Scientist: The target is the C-terminal domain-containing HPr kinase/phosphorylase protein from Clostridium, or possibly one domain of it, and the binder is a 69-residue minibinder.

Target sequence: MDIDNKYFYRVYGLNIDSNIEILEFPKRNEDFKDKDIVTILYGQTPNNILEEIREGKSIHVTKDHVWFHIDHVATYCIENGNTVIVDPCEDCDISLMKVYIMGSVLGFLLLQRESIAIHGGTVVINGNAIIFTGERGAGKSTLTTALVKRGYNFVADDVAALSFDNKIVIEPGFPYHKLCFDALENMYYVKESYSCFHADGKIKYIVPDFHGFSKEKFPLTAICELDMGEVDNVRVEEIRGGEKLNKIIKNIYRTEYIGSMGGMTPKYFKNCIEIAQKAKFYRITRPRDKYTVDDQIEIIESLFKEKTVFKAM

Starting binder: MTPKEKLLDKLYEIFLDIHTRMMAIVRKRDSPAGATEEEKELYRELRAAFIALFEIIIDLKYEFIADNQ

Co-folded model of the target and the binder:
């Protein structure tokens, strides 16, 4: 590895300076100077952490100090929301090493920085960002890829990172989809051409989509939670009030680690309330044993692609 | 800091405390030990307070916007 190389990326609102080449990440202007730089570097695991790994520990999570170790891949140390050290194992598969950077490492950075991120994909409809969230297996990836095939752009596939200026906006991720085998076949991709990894008891693939991806920021207008239920047809309902806030917090990316990091700060919680104020929240329930993607898209288009009354006149 | 802004900050602190206590019970409910019936009843009371306090906070924020315009 060449420690003199520098690569400049922007992902999820993070300004990244790296000596690790991550071709998946959108590039940033190299002369950018910002106080909020995140560094991602090859380096050596500290001896105290190596001792804990030898004793069988594989993860440690606190607010300002996170490390995790993946056998036969690497040790990752994430500090203060601004520093990442990656220590590859001997014979590490670099593609697999980068998968953990793109996922868990960025997730811990966002948590340490108190950047709110919703677990889901973001699609742009009529200049507005819509987040699609929900439990594993609810059909998020199927719906978002179907929307992209219809010509809508996506800003993020798995993580909807938010920034709070005058409006709440989605910070773009990177131009790749995380797809299971069934979704890959529906898109007619050859699985042997893509990196794969295990997640949620399934094999998943990292698939480029530069045409469908947008690097622009868009205002958040709605969150759609997908669910499967005992219904004959696709149902939609709007969630309001305190229940909306509960559902927003439930769908925070990597929410299981917030307690280990000392819980939510007042600022973080206040921003969650702002999301509840400014974005609509819909629950879309689909039948378990039917393909209803076209019906789901019709509902989504009727909600967000409004026709003016005078347009038909 | 105005009196309305001071009140709102105090309400945010209470609201966050209620939410934190609700989540502690949820974590216990989801653990092998489970939550006691007393903890389940407390959760229902906290949730009712949480929902009511959300409406109060939104109403106060709306008043601040109206006052500043």
């Amino acid at each position: 590895m060449d420690i003199d190389n520098k690569y400049f990326y922007r992902v999820y609102g993070l300004n990244i300076d790296s000596n690790i080449e991550i071709l998946e990440f959108p590039k940033r202007n190299e002369d950018f100077k910002d106080k909020d730089i995140v560094t991602i570097l090859y380096g050596q695991t500290p001896n105290n952490i190596l001792e804990e790994i030898r004793e069988g520990k594989s993860i440690h999570v606190t607010k300002d100090h996170v490390w995790f170790h993946i056998d036969h891949v690497a040790t990752y140390c994430i500090e203060n929301g601004n520093t990442v050290i990656v220590d590859p194992c001997e014979d590490c598969d670099i593609s697999l090493m980068k998968v953990y950077i793109m996922g868990s490492v960025l997730g811990f950075l966002l948590l340490q920085r108190e950047s709110i991120a919703i677990h889901g994909g973001t699609v742009v409809i009529n200049g507005n960002a819509i987040i699609f969230t929900g439990e594993r297996g609810a059909g998020k990836s199927t719906l978002t890829t179907a929307l992209v095939k219809r010509g809508y752009n996506f800003v993020a596939d798995d993580v909807a990172a938010l920034s709070f200026d005058n409006k709440i906006v989605i910070e773009p991720g990177f131009p790749y989809h995380k797809l299971c085998f069934d979704a890959l076949e529906n898109m007619y991709y050859v699985k042997e051409s893509y990196s794969c990894f295990h997640a949620d008891g399934k094999i998943k693939y990292i698939v480029p989509d530069f045409h469908g991806f947008s690097k622009e920021k868009f205002p958040l207008t709605a969150i759609c939670e997908l669910d499967m239920g005992e219904v004959d047809n696709v149902r939609v309902e709007e969630i309001r009030g305190g229940e909306k806030l509960n559902k927003i917090i439930k769908n925070i990316y990597r929410t299981e680690y917030i307690g280990s990091m000392g819980g939510m700060t007042p600022k973080y919680f206040k921003n969650c309330i702002e999301i509840a104020q400014k974005a609509k929240f819909y629950r879309i329930t689909r039948p378990r044993d039917k393909y209803t993607v076209d019906d789901q898209i019709e509902i989504i288009e009727s909600l967000f692609k409004e026709k003016t009354v005078f347009k038909a006149m | 800091m105005t009196p309305k802004e001071k009140l709102l900050d105090k309400l945010y602190e209470i609201f966050l405390d209620i939410h934190t206590r609700m989540m502690a019970i949820v974590r216990k409910r989801d653990s092998p030990a489970g939550a006691t019936e007393e903890e389940k009843e407390l959760y229902r009371e906290l949730r009712a307070a949480f929902i009511a306090l959300f409406e109060i906070i939104i109403d106060l924020k709306y008043e601040f916007i109206a006052d500043n315009q």

Where does the binder sit?

Colleague: On a mostly helical surface spanning target residues Gly241 to Ile249 and Met264 to Gln277. The binder's first helix contributes Tyr12, Phe15, Leu16 and His19, and its second contributes Arg47, Phe50, Ile51, Phe54, Ile58 and Lys61. All structures and binding changes here are computed predictions, not laboratory measurements.

Scientist: What does Y12V do on the first helix?

Colleague: It is predicted to improve binding, so this design becomes the parent, the running best on which mutations are made. Tyr12 rests against the target's Lys270 and Ile273. Valine keeps only Ile273, while binder Glu13 gains contact with target Pro266. The smaller side chain may let the helix settle closer.

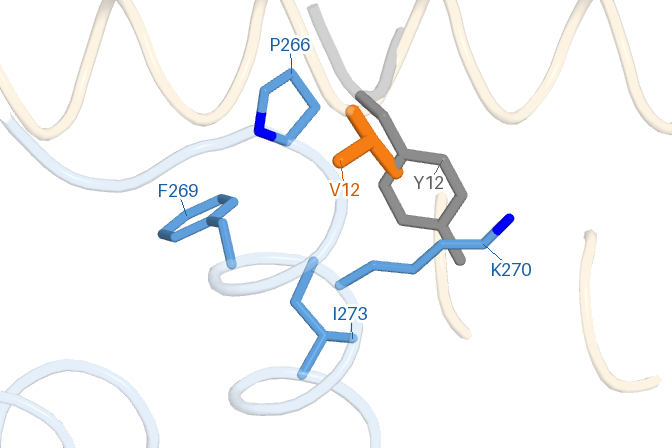
Y12V with target Pro266, Phe269, Lys270 and Ile273; the old side chain is gray, the new one orange and the target residues blue. In every panel, a dashed line is a polar contact in that particular model; the discussion ignores those that don't recur across predictions.

Scientist: And H19R, farther along that helix?

Colleague: It is expected to hurt badly. His19 lies against the target's Ile249 and Phe269, and with arginine the binder has no reliable placement. A long, charged side chain probably suits these nonpolar neighbors less than a compact ring does.

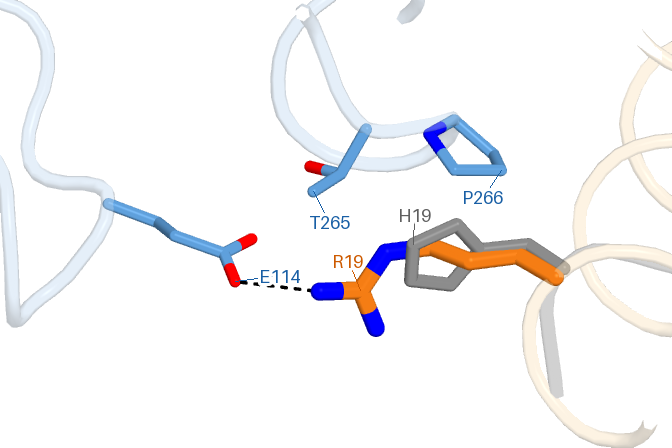
H19R, with the old binder laid onto the new pose and target Glu114, Thr265 and Pro266 drawn.

Scientist: How does L16Q fare?

Colleague: This mutation is predicted to diminish binding sharply. Leu16 nestles among the target's Met264, Pro266 and Phe269, whereas the glutamine design cannot be placed with confidence. Burying a polar amide in that greasy patch is likely costly.

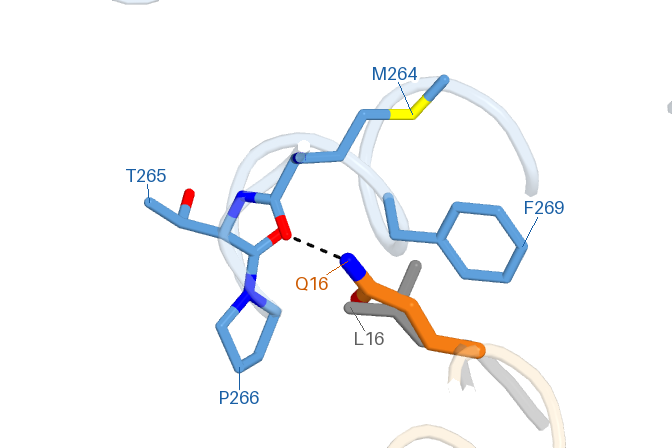
L16Q beside target Met264, Thr265, Pro266 and Phe269.

Scientist: What about F50T, on the second helix?

Colleague: It is predicted to be very harmful. Phe50 covers the target's Gly242, Leu245 and Asn246, and with threonine the binding arrangement becomes uncertain. Glycine leaves an open stretch of helix surface that a broad ring can cover, and threonine is presumably too short to do so.

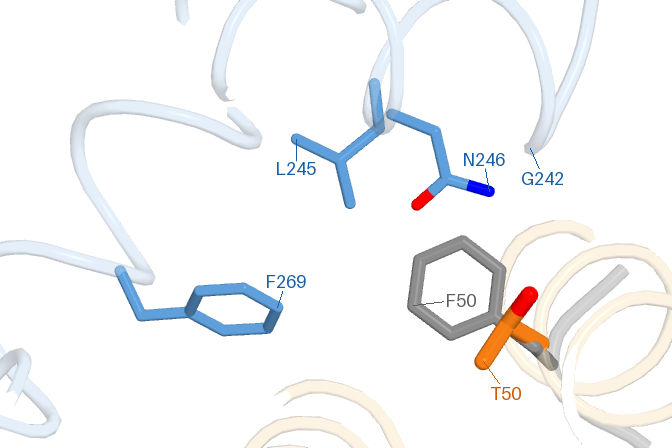
F50T near target Gly242, Leu245, Asn246 and Phe269.

Scientist: And F54L, one turn along?

Colleague: That is predicted to impair binding severely. Phe54 fits against the target's Gly241, Gly242, Leu245 and Ala276, but leucine yields no trustworthy complex. Since leucine is also hydrophobic, the ring's size and flatness seem to matter among these mostly small residues.

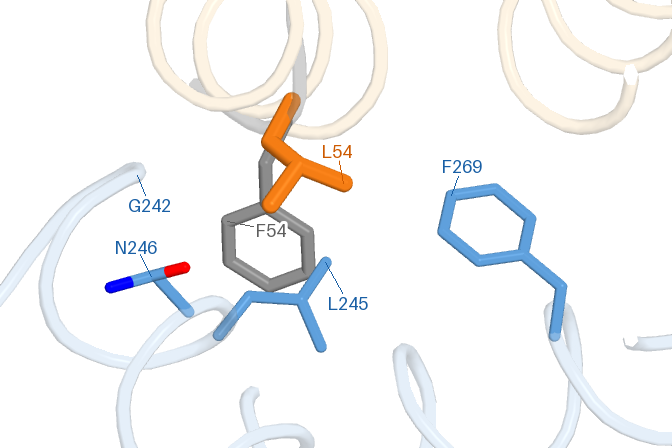
F54L, with the old binder overlaid on the new pose and target Gly242, Leu245, Asn246 and Phe269 shown.

Scientist: Back at position 16, what happens with L16K?

Colleague: Lysine is expected to hurt greatly. Leucine's fit against target Met264, Pro266 and Phe269 gives way to an uncertain placement. Together with glutamine, this suggests that the patch tolerates polar groups poorly, charged or not.

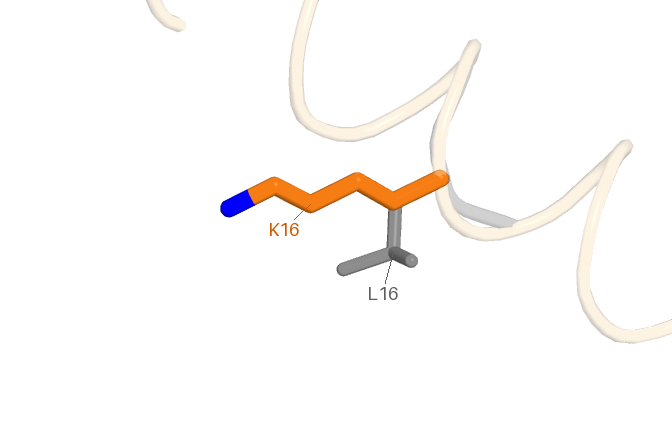
L16K, with the old binder laid onto the new pose and no target residue near enough to draw.

Scientist: What does I51N do?

Colleague: It is predicted to boost binding, and it joins Y12V in the parent. Although Ile51 touches target Gly242 in the starting design, it has no consistent contact once Val12 is present. Asparagine just grazes the target's Gly242 and Glu243. A polar group may suit this rim, though such faint contacts hardly explain the gain.

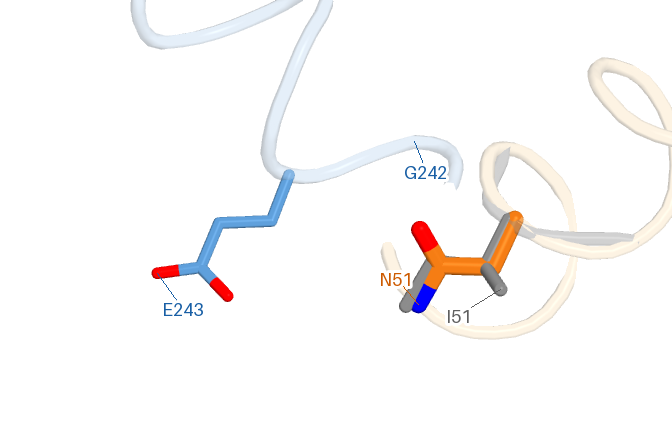
I51N next to target Gly242 and Glu243.

Scientist: And I65E, near the end of the second helix?

Colleague: This one is expected to help, and it is carried forward too. Ile65 has no steady partner on the target, whereas glutamate hydrogen-bonds to target Gln277. Binder Tyr62 also gains a hydrogen bond to that glutamine's backbone. The two bonds plausibly fasten this end of the helix.

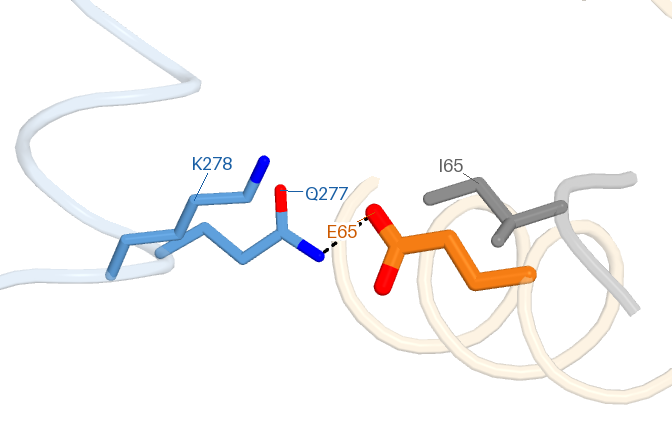
I65E with target Gln277 and Lys278.

Scientist: How does F50L compare with that parent?

Colleague: It is predicted to diminish binding greatly. The ring that covers target Gly242, Leu245 and Asn246 is gone, and no dependable arrangement emerges. With leucine and threonine both faring so poorly, position 50 appears to need a large, flat side chain.

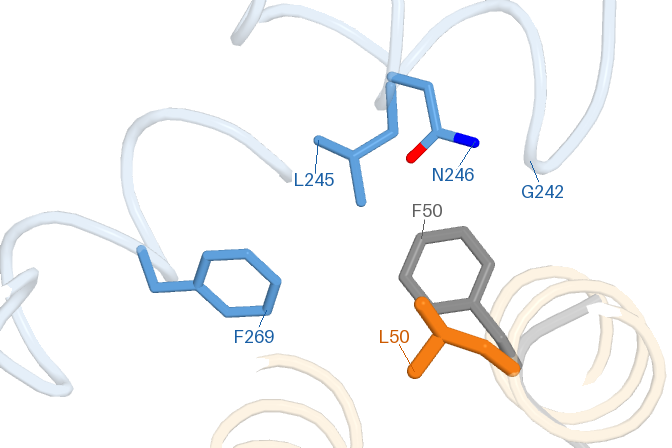
F50L beside target Gly242, Leu245, Asn246 and Phe269.

Scientist: What about N51Y?

Colleague: It is predicted to be harmless but no real gain, so the parent keeps Asn51. Tyrosine leans on target Gly242, where asparagine only brushes Gly242 and Glu243. Extra bulk apparently buys little at this edge.

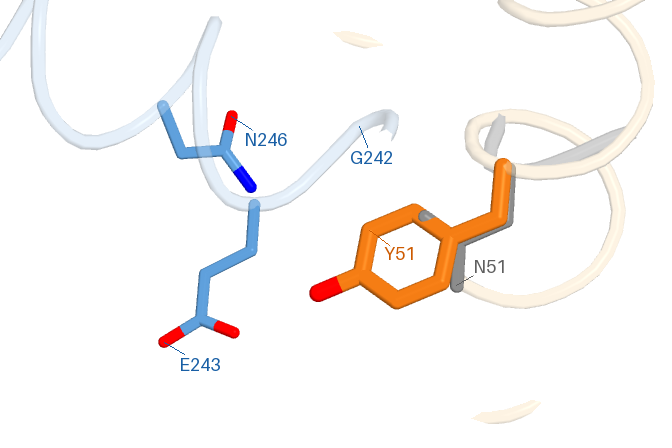
N51Y near target Gly242, Glu243 and Asn246.

Scientist: And I57Y, also on the second helix?

Colleague: That mutation is predicted to impair binding. Tyrosine presses on target Ile273, which Ile57 only skims, but binder Val12 and Lys61 both lose Ile273. Val12 meets target Pro266 instead, and Lys61 trades its packing against target Gln277 for a hydrogen bond. The large ring may crowd its neighbors out of place.

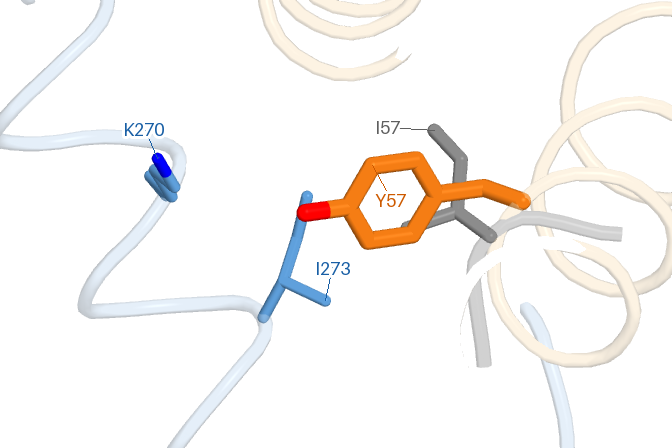
I57Y with target Lys270 and Ile273.

Scientist: What comes of K61H?

Colleague: It is expected to hurt a great deal. Lys61 lies along the target's Ile273 and Gln277, while histidine reaches only Gln277. Binder Tyr62 and Glu65 both lose their hydrogen bonds to Gln277, and Tyr62 loses its packing there as well. Lysine's long, flexible chain seems to support that whole group of contacts.

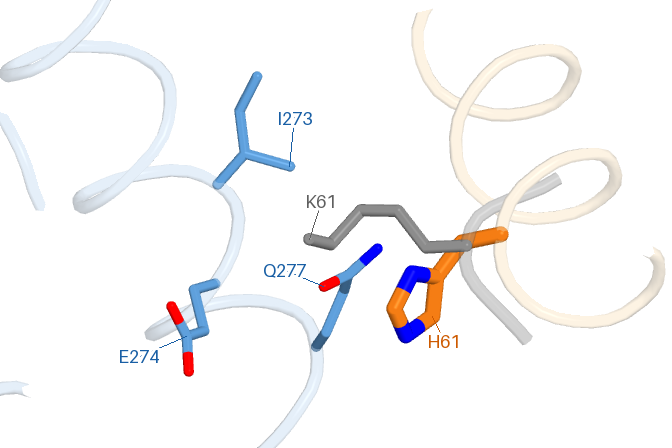
K61H beside target Ile273, Glu274 and Gln277.

Scientist: How about I57V?

Colleague: Predicted binding is essentially unchanged, and Ile57 stays. Valine sits against target Ile273, somewhat more firmly than isoleucine does. Considering the tyrosine result, a modest branched side chain seems to fit the available room.

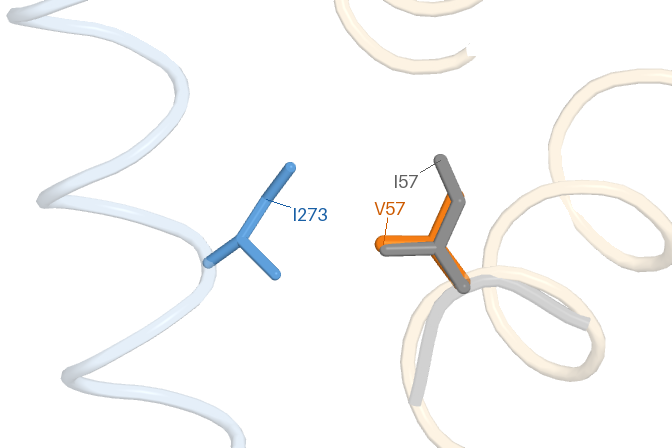
I57V next to target Ile273.

Scientist: What does F54S do?

Colleague: Serine is predicted to be very harmful. It hydrogen-bonds to the backbone of target Gly242 but gives up the ring's packing against Gly241, Gly242, Leu245 and Ala276. Elsewhere, binder Glu55 meets target Gly241, and Lys61 and the Ile58 backbone hydrogen-bond to target Gln277. However, Lys61 loses target Ile273, and Tyr62 lets go of Gln277. The new polar contacts apparently cannot repay the loss of a well-fitted ring.

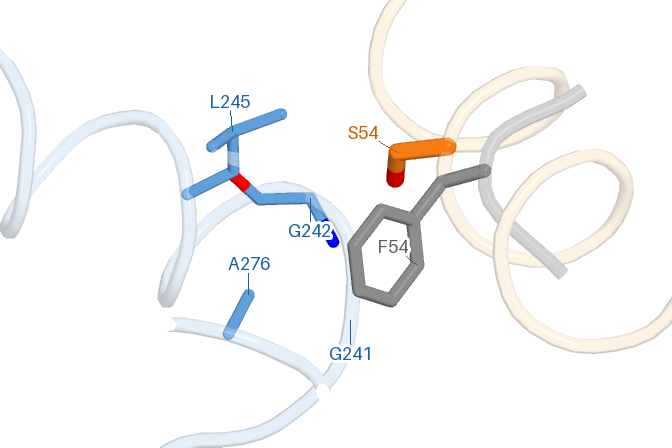
F54S among target Gly241, Gly242, Leu245 and Ala276.

Scientist: What about the combination L16I+F50Y+N51H?

Colleague: This design is predicted to diminish binding sharply. Ile16 keeps the target's Pro266 and Phe269 but loses Met264 and Thr265, and binder Glu13 loses Pro266. Tyr50 gives up target Leu245, retains Gly242 and Asn246, and hydrogen-bonds to Asn246 and the Gly242 backbone. His51 rests on target Gly242 and Glu243, which asparagine only grazes. Isoleucine's branching near the backbone may fit the patch poorly, but with three mutations together, none can be singled out.

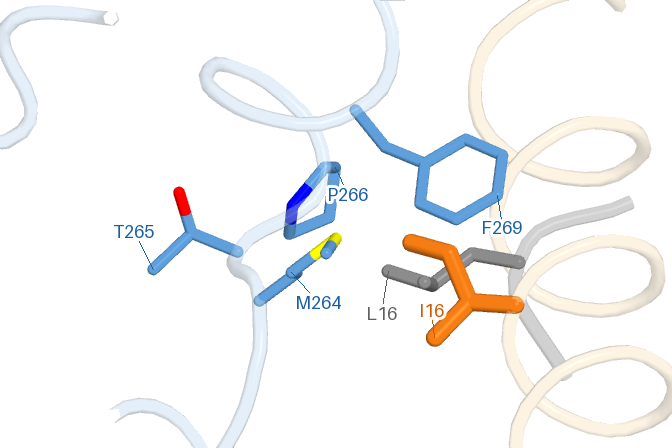
L16I with target Met264, Thr265, Pro266 and Phe269.

Scientist: And the combination E13V+F50Y+F64I?

Colleague: It is predicted to improve binding, and all three mutations are kept. Val13 touches target Pro266 as glutamate does, but offers a wholly nonpolar side chain. Tyr50 again loses target Leu245, stays on Gly242 and Asn246, and hydrogen-bonds to Asn246. Position 64 has no consistent target contact before or after. Binder Leu8 gains target Lys270, Val12 shifts from target Ile273 to Pro266, and Ile57 settles onto Ile273. The credit belongs to the set, though it shows that Tyr50 can be accommodated.

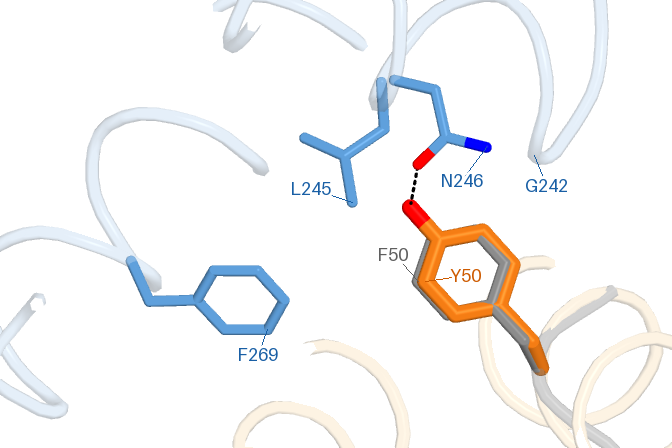
F50Y near target Gly242, Leu245, Asn246 and Phe269.

Scientist: Which design comes out best overall?

Colleague: The one carrying Y12V+E13V+F50Y+I51N+F64I+I65E, which is predicted to bind far better than the start. Its confidently modelled interface also includes salt bridges from binder Asp9 to target Lys270 and from binder Glu65 to target Lys278.

Final binder: MTPKEKLLDKLVVIFLDIHTRMMAIVRKRDSPAGATEEEKELYRELRAAYNALFEIIIDLKYEIEADNQ

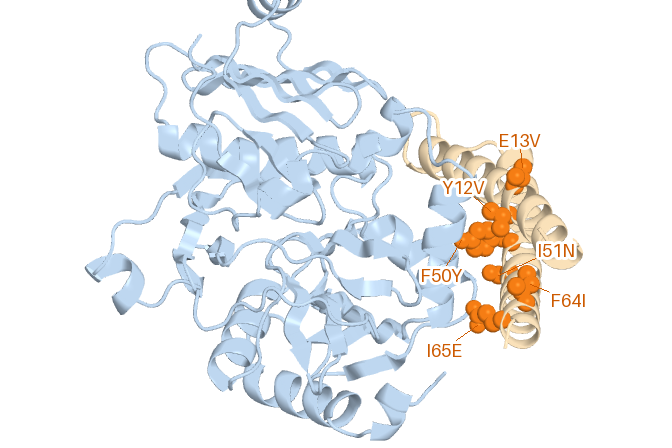
The whole final complex, with the target pale blue, the binder pale orange and side chains that differ from the start as orange spheres.

Scientist: So what does this target want from a binder?

Colleague: The predictions favor a closely fitted, largely nonpolar center with polar contacts at its edge. On the first helix, that means Leu16 against the target's Met264, Pro266 and Phe269, His19 against Ile249 and Phe269, and a small residue such as valine at 12. Binder Phe15 also sits on target Leu245, Phe269 and Ile273, though no mutation tests it.

On the second helix, they favor aromatic rings over the target's glycines: phenylalanine at 54, and phenylalanine or, in suitable company, tyrosine at 50. Farther along, Lys61, Tyr62 and Glu65 gather around target Gln277. Position 51 accepts asparagine or tyrosine, and 57 accepts isoleucine or valine.

They disfavor polar side chains at 16, arginine at 19, smaller nonaromatic residues at 50 or 54, a bulky ring at 57 and histidine at 61. An added hydrogen bond or contact looks worthwhile mainly when the central packing survives it.